The target is mitochondrial glutaredoxin-2 from Endopterygota: MLNFTKENAMPTTKEEVNQLIASHSIVIFSKTSCPFCKMAKQVFHNLQKEYTAIELNERNDGDEIQSILGEMTGARTVPRVFVNGVCLGGGTDVKKLYETGELQKMF

The starting binder is a nanobody (VHH) of 116 residues: QLQLVESGGGLVQAGGSMRLSCAASGSSLKDWTGWHRQAPGKQRELVAAITDTFHIYRDSVKGRFTISRDNTKNTVYLQMNSLKVEDTAVYYCARLMESPYVRDYWGQGTQVTVSS

Structure prediction before any mutation:
């Protein structure tokens, strides 16, 4: 008997997180009530750039994704912001890149 | 050691106005500083925040509330106009840091009560 259903029930993997990052030009791993997440979102809104927010508190695998992000980036705090697959850090990092004009150069 | 002291709360009729002040001592308020509120039985929620670049507002208060900062007095203000009963809460001034290794700083809170 094939074990396809057992394989489909596997925990969230690093490969799946990488696919989320690669599938969108701007990805913000977020929690809906996080003030720094709102700050990061406001930066892209001000640039008139559409972003994809992945709300970890609204997902069953949110803690797993957050743990994987911690391993991948060196920090598990939200927000974790990716532009074109490159981790920009958190909300404070994104704000600094915006203030210096460096974020604008990535578009 | 950063200390935050709120003032200006009280009782006001719906449609009225109130200004909250948050005086800081021991450190500069040049980073993310803002106001949160908590009504009984509810989670604490962001109301407004100010940085060097942005003014950030909860959607339900946009157009009614204005956050501002006076760096020479190390003080942040929340001007609240067109107050509604649902604005009733304890309002907290906060300086938040995005690091899990650095403590956030919160004031003791000031009660705002809006009567109909």
């Amino acid at each position: 008997m094939l074990n396809f259903t057992k394989e489909n029930a596997m925990p969230t993997t690093k490969e799946e997180v990488n696919q989320l990052i690669a599938s969108h030009s701007i990805v913000i791993f977020s929690k809906t009530s996080c003030p720094f997440c709102k700050m990061a979102k406001q930066v892209f809104h001000n640039l008139q750039k559409e972003y994809t927010a992945i709300e970890l508190n609204e997902r069953n695998d949110g803690d797993e994704i957050q743990s994987i992000l911690g391993e991948m980036t060196g920090a598990r705090t939200v927000p974790r912001v990716f532009v074109n697959g490159v981790c920009l850090g958190g909300g404070t990092d994104v704000k600094k890149l915006y203030e210096t004009g460096e974020l604008q150069k990535m578009f | 050691q950063l200390q935050l002291v709120e003032s200006g709360g009280g009782l006001v009729q719906a449609g009225g106005s109130m200004r909250l002040s948050c005086a800081a001592s021991g450190s500069s308020l040049k980073d993310w500083t803002g106001w949160h509120r908590q009504a009984p039985g509810k989670q604490r929620e962001l109301v407004a925040a100010i940085t060097d670049t942005f003014h950030i507002y909860r959607d339900s208060v946009k157009g009614r509330f204005t956050i501002s900062r006076d760096n020479t007095k190390n003080t942040v203000y929340l001007q609240m106009n067109s107050l509604k009963v649902e604005d009733t809460a304890v309002y907290y001034c906060a300086r938040l840091m995005e690091s899990p290794y650095v403590r956030d700083y919160w004031g003791q809170g000031t009660q705002v009560t809006v009567s109909s």

The site is mostly helical. Target P35, F36, M39 and V43 offer a nonpolar surface, accompanied by K38 and Q42, while another helical stretch supplies G91, T92, K95, Y98 and E99. Target loops add T77 and G90. Numbering runs sequentially along each chain and follows no antibody scheme.

At the start, the binder's CDR1 lays W32 against target P35, F36 and M39. In CDR2, T51, T53, F54 and I56 spread across both helical stretches, and framework L46 meets target K38. In CDR3, L96 and E98 touch target F36, and P100 rests on target T77.

All structures and effects on binding here are computed, and none is measured. Each trial makes an edit to the best design so far, called the reference.

Trial 1 makes T51H in CDR2, which likely leaves the binder neither tighter nor looser than the reference. Histidine lies against target K95 just as threonine does, while nearby binder T53 loses its contact with target Y98 and its hydrogen bond to E99. The ring seems to offer no net advantage, and T51 stays.

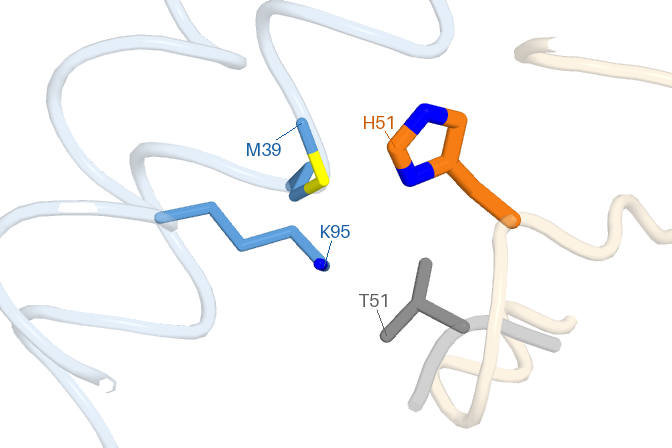
Binder T51H beside target M39 and K95, with the old side chain in gray, the new one in orange and target residues in blue. Throughout, dashed lines are the polar contacts of just the one model drawn; some don't hold up in repeat predictions, and the text doesn't count them.

With M97W in CDR3, trial 2, the predicted affinity stays about where it was. Methionine only grazes target F36, and the much larger tryptophan does no more. Extra nonpolar surface generally helps when it becomes buried, and there is little sign of that here. The edit is set aside.

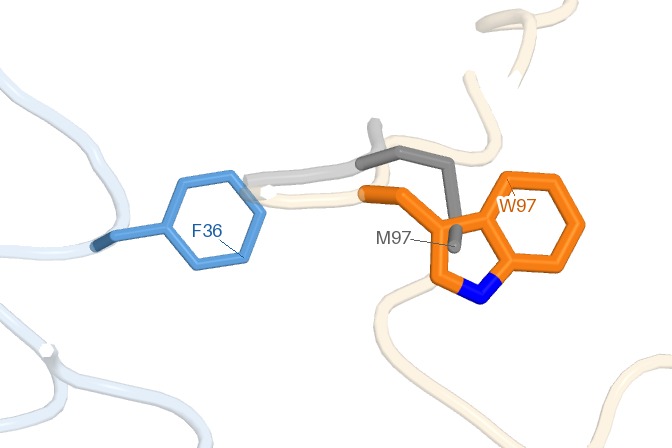
Binder M97W, shown with target F36.

Given T53Y in CDR2, the variant of trial 3 is expected to fall short of the reference in binding. Threonine sits against target Y98 and E99 and forms a hydrogen bond to E99. Tyrosine also has a hydroxyl, but carries it at the far end of a ring that may be too large for this spot. The variant cannot be placed reliably on the target, so this remains an inference. T53 is kept.

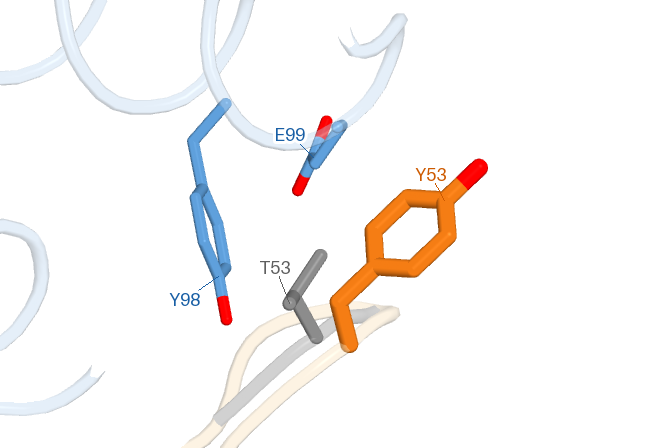
Binder T53Y, shown with target Y98 and E99.

From what the model says, M97F in trial 4 likely enhances binding. Phenylalanine, like methionine, only brushes target F36, so its own contacts do not explain the gain. Elsewhere, a salt bridge appears between binder D31 and target K95, which may reflect a small shift in how the loops settle. The M97F variant becomes the reference.

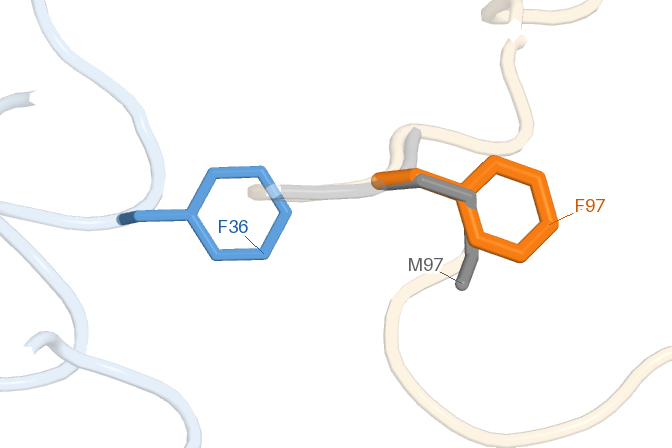
Binder M97F, shown with target F36.

Owing to E98D in CDR3, the complex in trial 5 is predicted to weaken greatly. In the starting complex, glutamate lies against target F36, G90 and G91, and forms hydrogen bonds to the backbone of G91 and T92 and to the T92 side chain. These bonds sit at the beginning of a helix, where free backbone NH groups welcome a carboxylate. Aspartate keeps the charge but is one carbon shorter and plausibly cannot reach. No dependable pose emerges, and E98 stays.

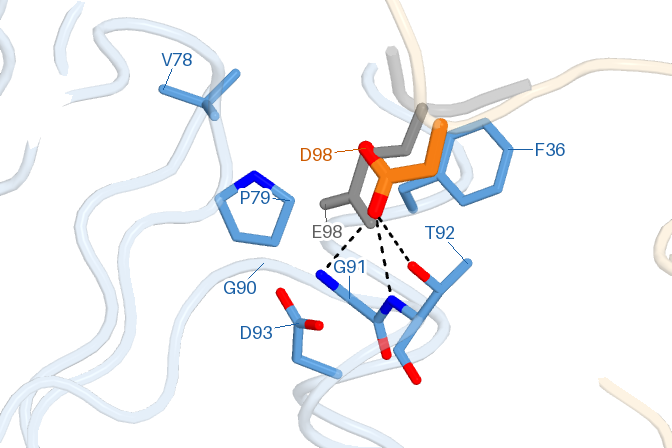
Binder E98D among target residues including F36, G90, G91 and T92.

Carrying E98V, the modelled complex of trial 6 appears far less stable than the reference. Valine is short, branched and nonpolar, and its side chain can accept none of the hydrogen bonds that glutamate receives from target G91 and T92. The binder's placement is again uncertain, but the result suggests that a small hydrophobic group cannot replace this polar anchor. The reference is unchanged.

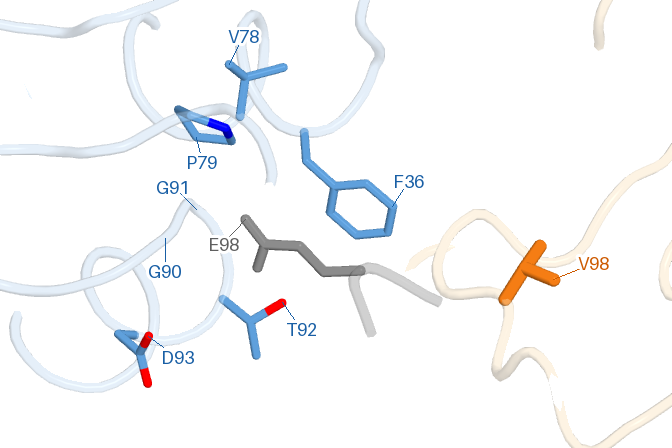
The E98V variant laid onto the earlier design's pose, near target F36, G90, G91 and T92.

In trial 7, W32M in CDR1 likely makes a much tighter binder. Methionine touches the same target residues as tryptophan, namely P35, F36 and M39, and its flexible chain may follow that surface better than a broad, rigid ring does. The surroundings also change: binder D52 replaces D31 in the salt bridge with target K95, binder T51 eases away from that lysine, and binder T53 loses contact with target Y98. Local fit and this rearrangement could both contribute. W32M joins M97F in the reference.

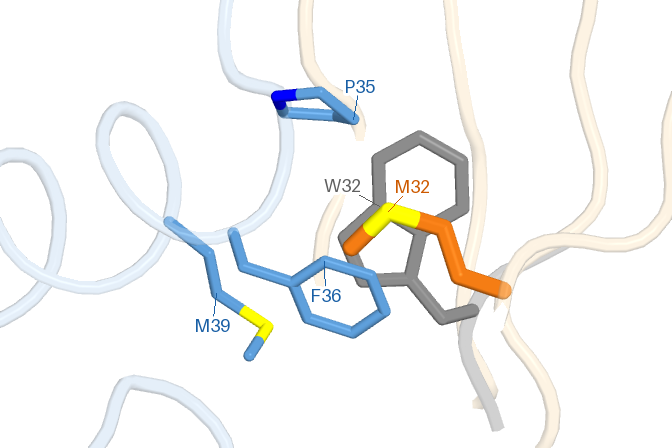
Binder W32M, shown with target P35, F36 and M39.

With E98Y in trial 8, the computed affinity falls sharply. Tyrosine can form hydrogen bonds, but a neutral hydroxyl on a bulky ring is probably a poor substitute for the carboxylate at target G91 and T92. There is no trustworthy pose from which to read new contacts. Together with aspartate and valine, this suggests that the position needs both the reach and the charge of glutamate, which is retained.

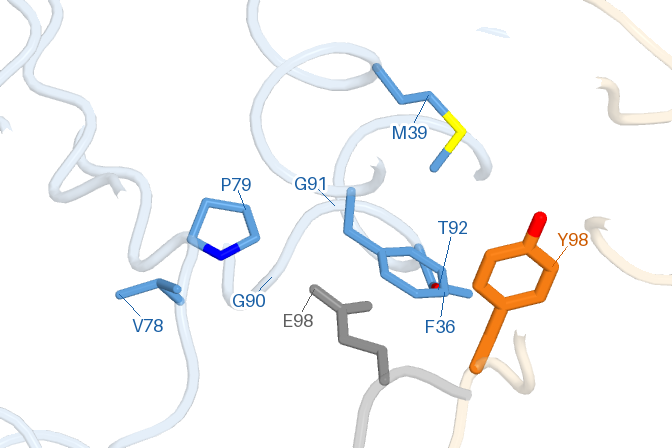
The E98Y variant laid onto the earlier design's pose, near target F36, M39, G91 and T92.

Given F54A in CDR2, the variant of trial 9 is expected to bind far more weakly than the reference. Here the phenylalanine spans both helical stretches, touching target M39, Q42 and V43 in one and K95 and Y98 in the other. Alanine keeps no lasting contact with the target. Removing the ring presumably uncovers a largely nonpolar surface, and F54 stays.

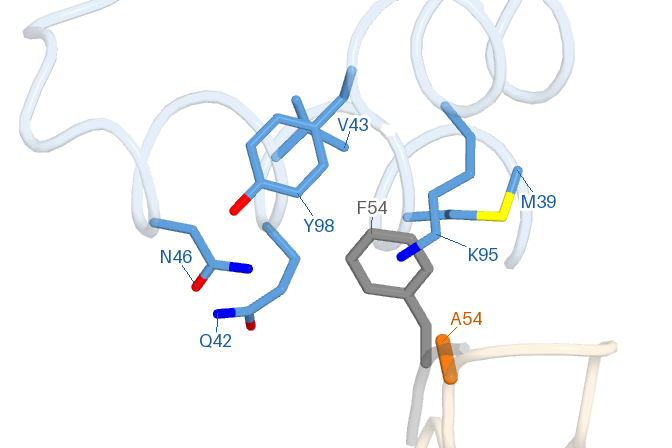
Binder F54A among target M39, Q42, V43, N46, K95 and Y98.

According to the model, A49K in CDR2, trial 10, likely diminishes binding severely. Alanine makes only glancing contact with target P35, and the lysine variant finds no well-defined position on the target. A long, charged side chain may lack room here, or be costly to bury beside a nonpolar patch. A residue with little contact can thus still matter, perhaps by being small. A49 is kept.

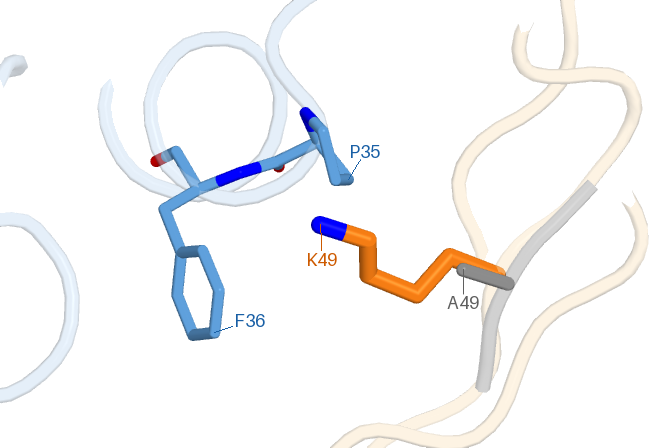
The A49K variant laid onto the earlier design's pose, near target P35 and F36.

Owing to I56F in CDR2, the modelled complex weakens in trial 11. Both isoleucine and phenylalanine rest against target K38 and M39, so the contact partners alone do not account for the loss. The branched aliphatic chain may simply fit these side chains better than a flat ring. The reference keeps I56.

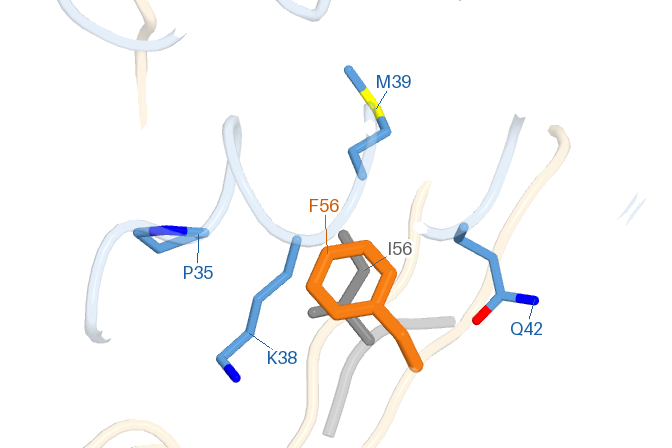
Binder I56F, shown with target P35, K38, M39 and Q42.

Carrying F97S, the predicted complex of trial 12 appears about as stable as the reference. Small, polar serine skims target F36 much as phenylalanine does. This cautions against reading the gain in trial 4 as aromatic stacking, since the ring can go at little apparent cost. With no improvement on offer, F97 remains.

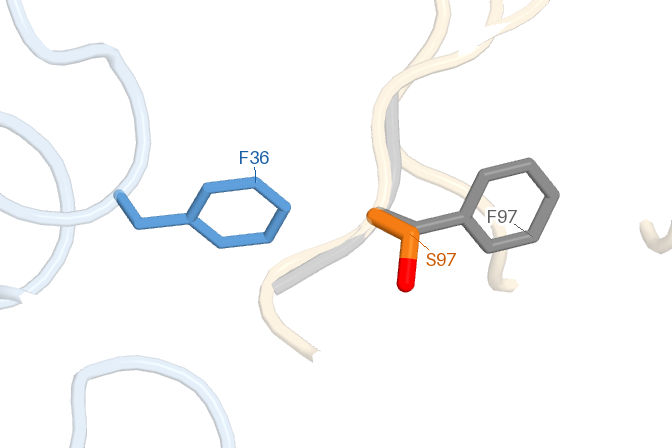
Binder F97S, shown with target F36.

In trial 13, T51M likely makes the binder tighter than the reference. Threonine by now has only marginal contact with target M39 and K95, whereas methionine settles against M39, T92 and K95. Binder I56 also gains contact with target P35, although binder L96 loses it and binder T53 gives up its hydrogen bond to target E99. A long, flexible side chain seems to fill space that threonine leaves open, and that histidine did not fill in the starting design. T51M is carried forward with W32M and M97F.

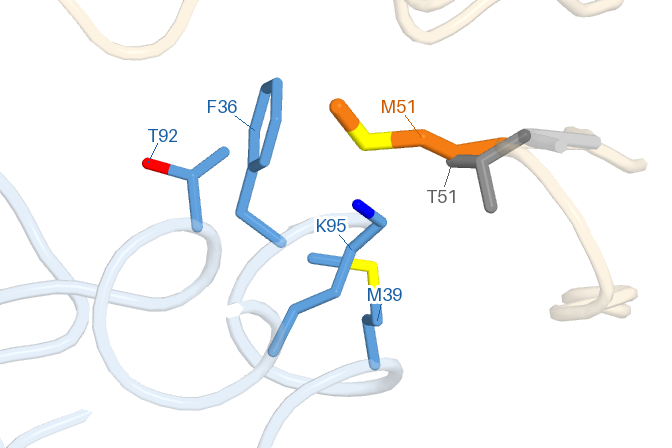
Binder T51M, shown with target F36, M39, T92 and K95.

With Y57F in CDR2, trial 14, the expected affinity is essentially unchanged. The edit removes only a hydroxyl, and either ring lies at the fringe of the interface, just within reach of target K38. The hydroxyl therefore seems to contribute little, and the reference keeps Y57.

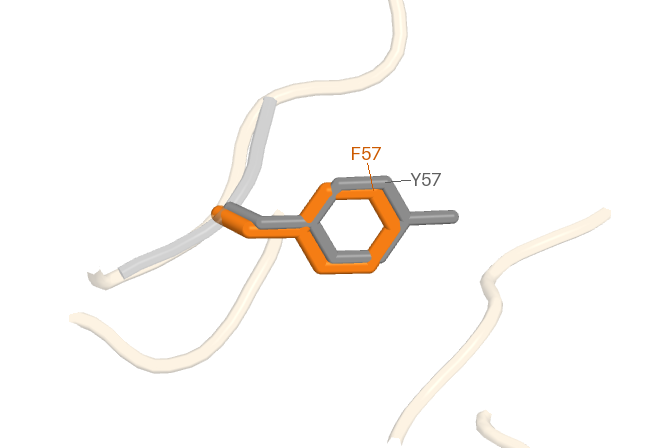
Binder Y57F, with no target residue close enough to be drawn.

Given M51G, the variant of trial 15 is expected to fall far short of the reference in binding. Glycine has no side chain, and the packing against target M39, T92 and K95 disappears. Binder F54 also loses target Q42, and binder I56 loses target P35. The hydrogen bond from binder T53 to target E99 returns, as does the contact of binder L96 with target P35, without making up the difference. An empty space and a floppier loop are both plausible costs, and M51 stays.

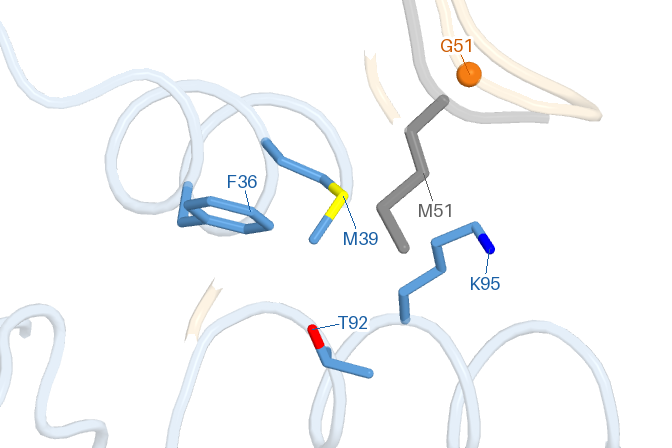
Binder M51G, shown with target F36, M39, T92 and K95.

The model indicates that M32L, trial 16, likely diminishes binding. Leucine keeps methionine's contacts with target P35 and F36 but loses M39, while target P35 trades its contact with binder I56 for one with L96. Leucine is similarly nonpolar, yet shorter and branched. Since tryptophan reaches target M39 and also fares worse than methionine, the position appears to favor reach combined with flexibility. M32 is retained.

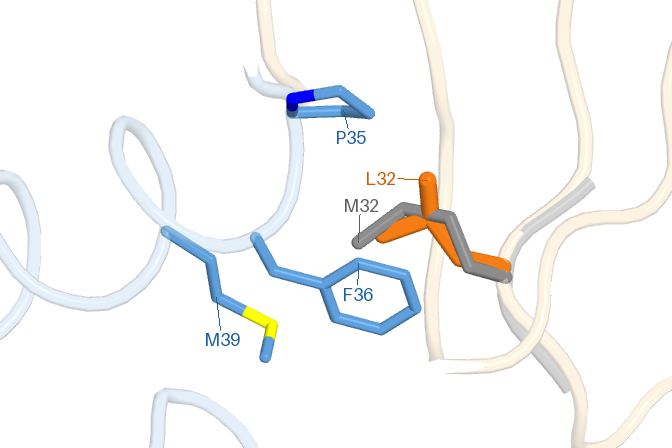
Binder M32L, shown with target P35, F36 and M39.

Trial 17 makes F97S again, now in the presence of M51, and the complex is predicted to hold together about as before. Both side chains again have only slight contact with target F36. The same result in two backgrounds supports the view that this side chain does little direct work at the interface. F97 stays in the reference.

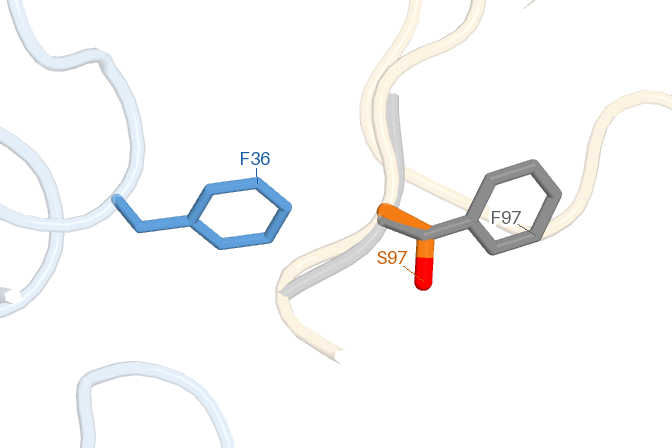
Binder F97S in this trial, shown with target F36.

Carrying L96G in CDR3, the computed complex of trial 18 appears less stable than the reference. Leucine presses against target F36, which glycine scarcely reaches, and binder I56 loses its contact with target P35. The loss probably comes from uncovering part of the target's aromatic ring, perhaps along with added freedom in the loop. L96 is kept.

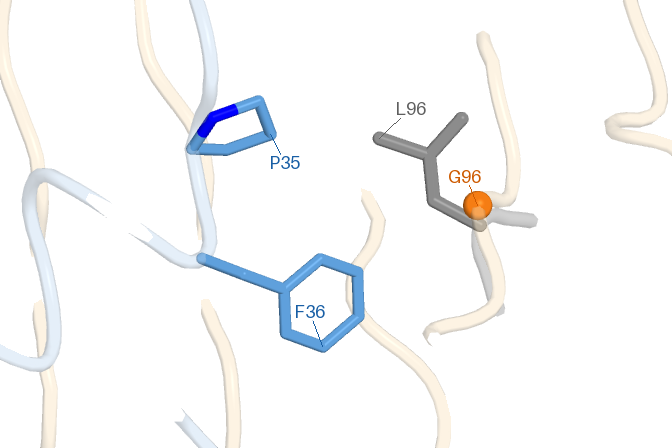
Binder L96G, shown with target P35 and F36.

The best design overall is that of trial 13, carrying W32M, T51M and M97F. It is predicted to bind far better than the start, and its interface is modelled with confidence.

Its sequence is: QLQLVESGGGLVQAGGSMRLSCAASGSSLKDMTGWHRQAPGKQRELVAAIMDTFHIYRDSVKGRFTISRDNTKNTVYLQMNSLKVEDTAVYYCARLFESPYVRDYWGQGTQVTVSS

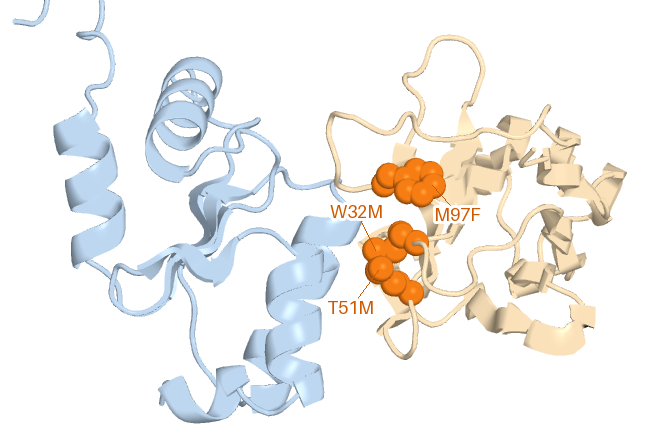
The whole final complex, with the target in pale blue, the binder in pale orange and the side chains that differ from the start as orange spheres.

Against this target, the predictions favor closely fitted nonpolar side chains around target P35, F36 and M39. Methionine is the best residue tried at binder position 32, where it covers that patch, and at position 51, where it connects target M39 with T92 and K95. Binder F54 supplies a ring spanning both helical stretches. Isoleucine is preferred to phenylalanine at binder position 56, and leucine to glycine at 96.

The predictions also favor a precise polar anchor: glutamate at binder position 98, hydrogen-bonded to target G91 and T92. In the final model, binder D52 adds a salt bridge to target K95, though it lies near the like charge of target E99, and binder H55 makes a backbone hydrogen bond to target Q42. These contacts, like those of binder L46 and P100, are not tested by any edit. Binder position 57 accepts either tyrosine or phenylalanine, and at 97 phenylalanine improves on methionine while serine does about as well as phenylalanine.

The binder changes that the predictions most strongly disfavor are replacing E98, even with aspartate, stripping the side chain from F54 or M51, and putting lysine at A49. Large rings are no general remedy either: tryptophan at 32, tyrosine at 53 and phenylalanine at 56 are all expected to bind less well than the smaller residues the final design holds there.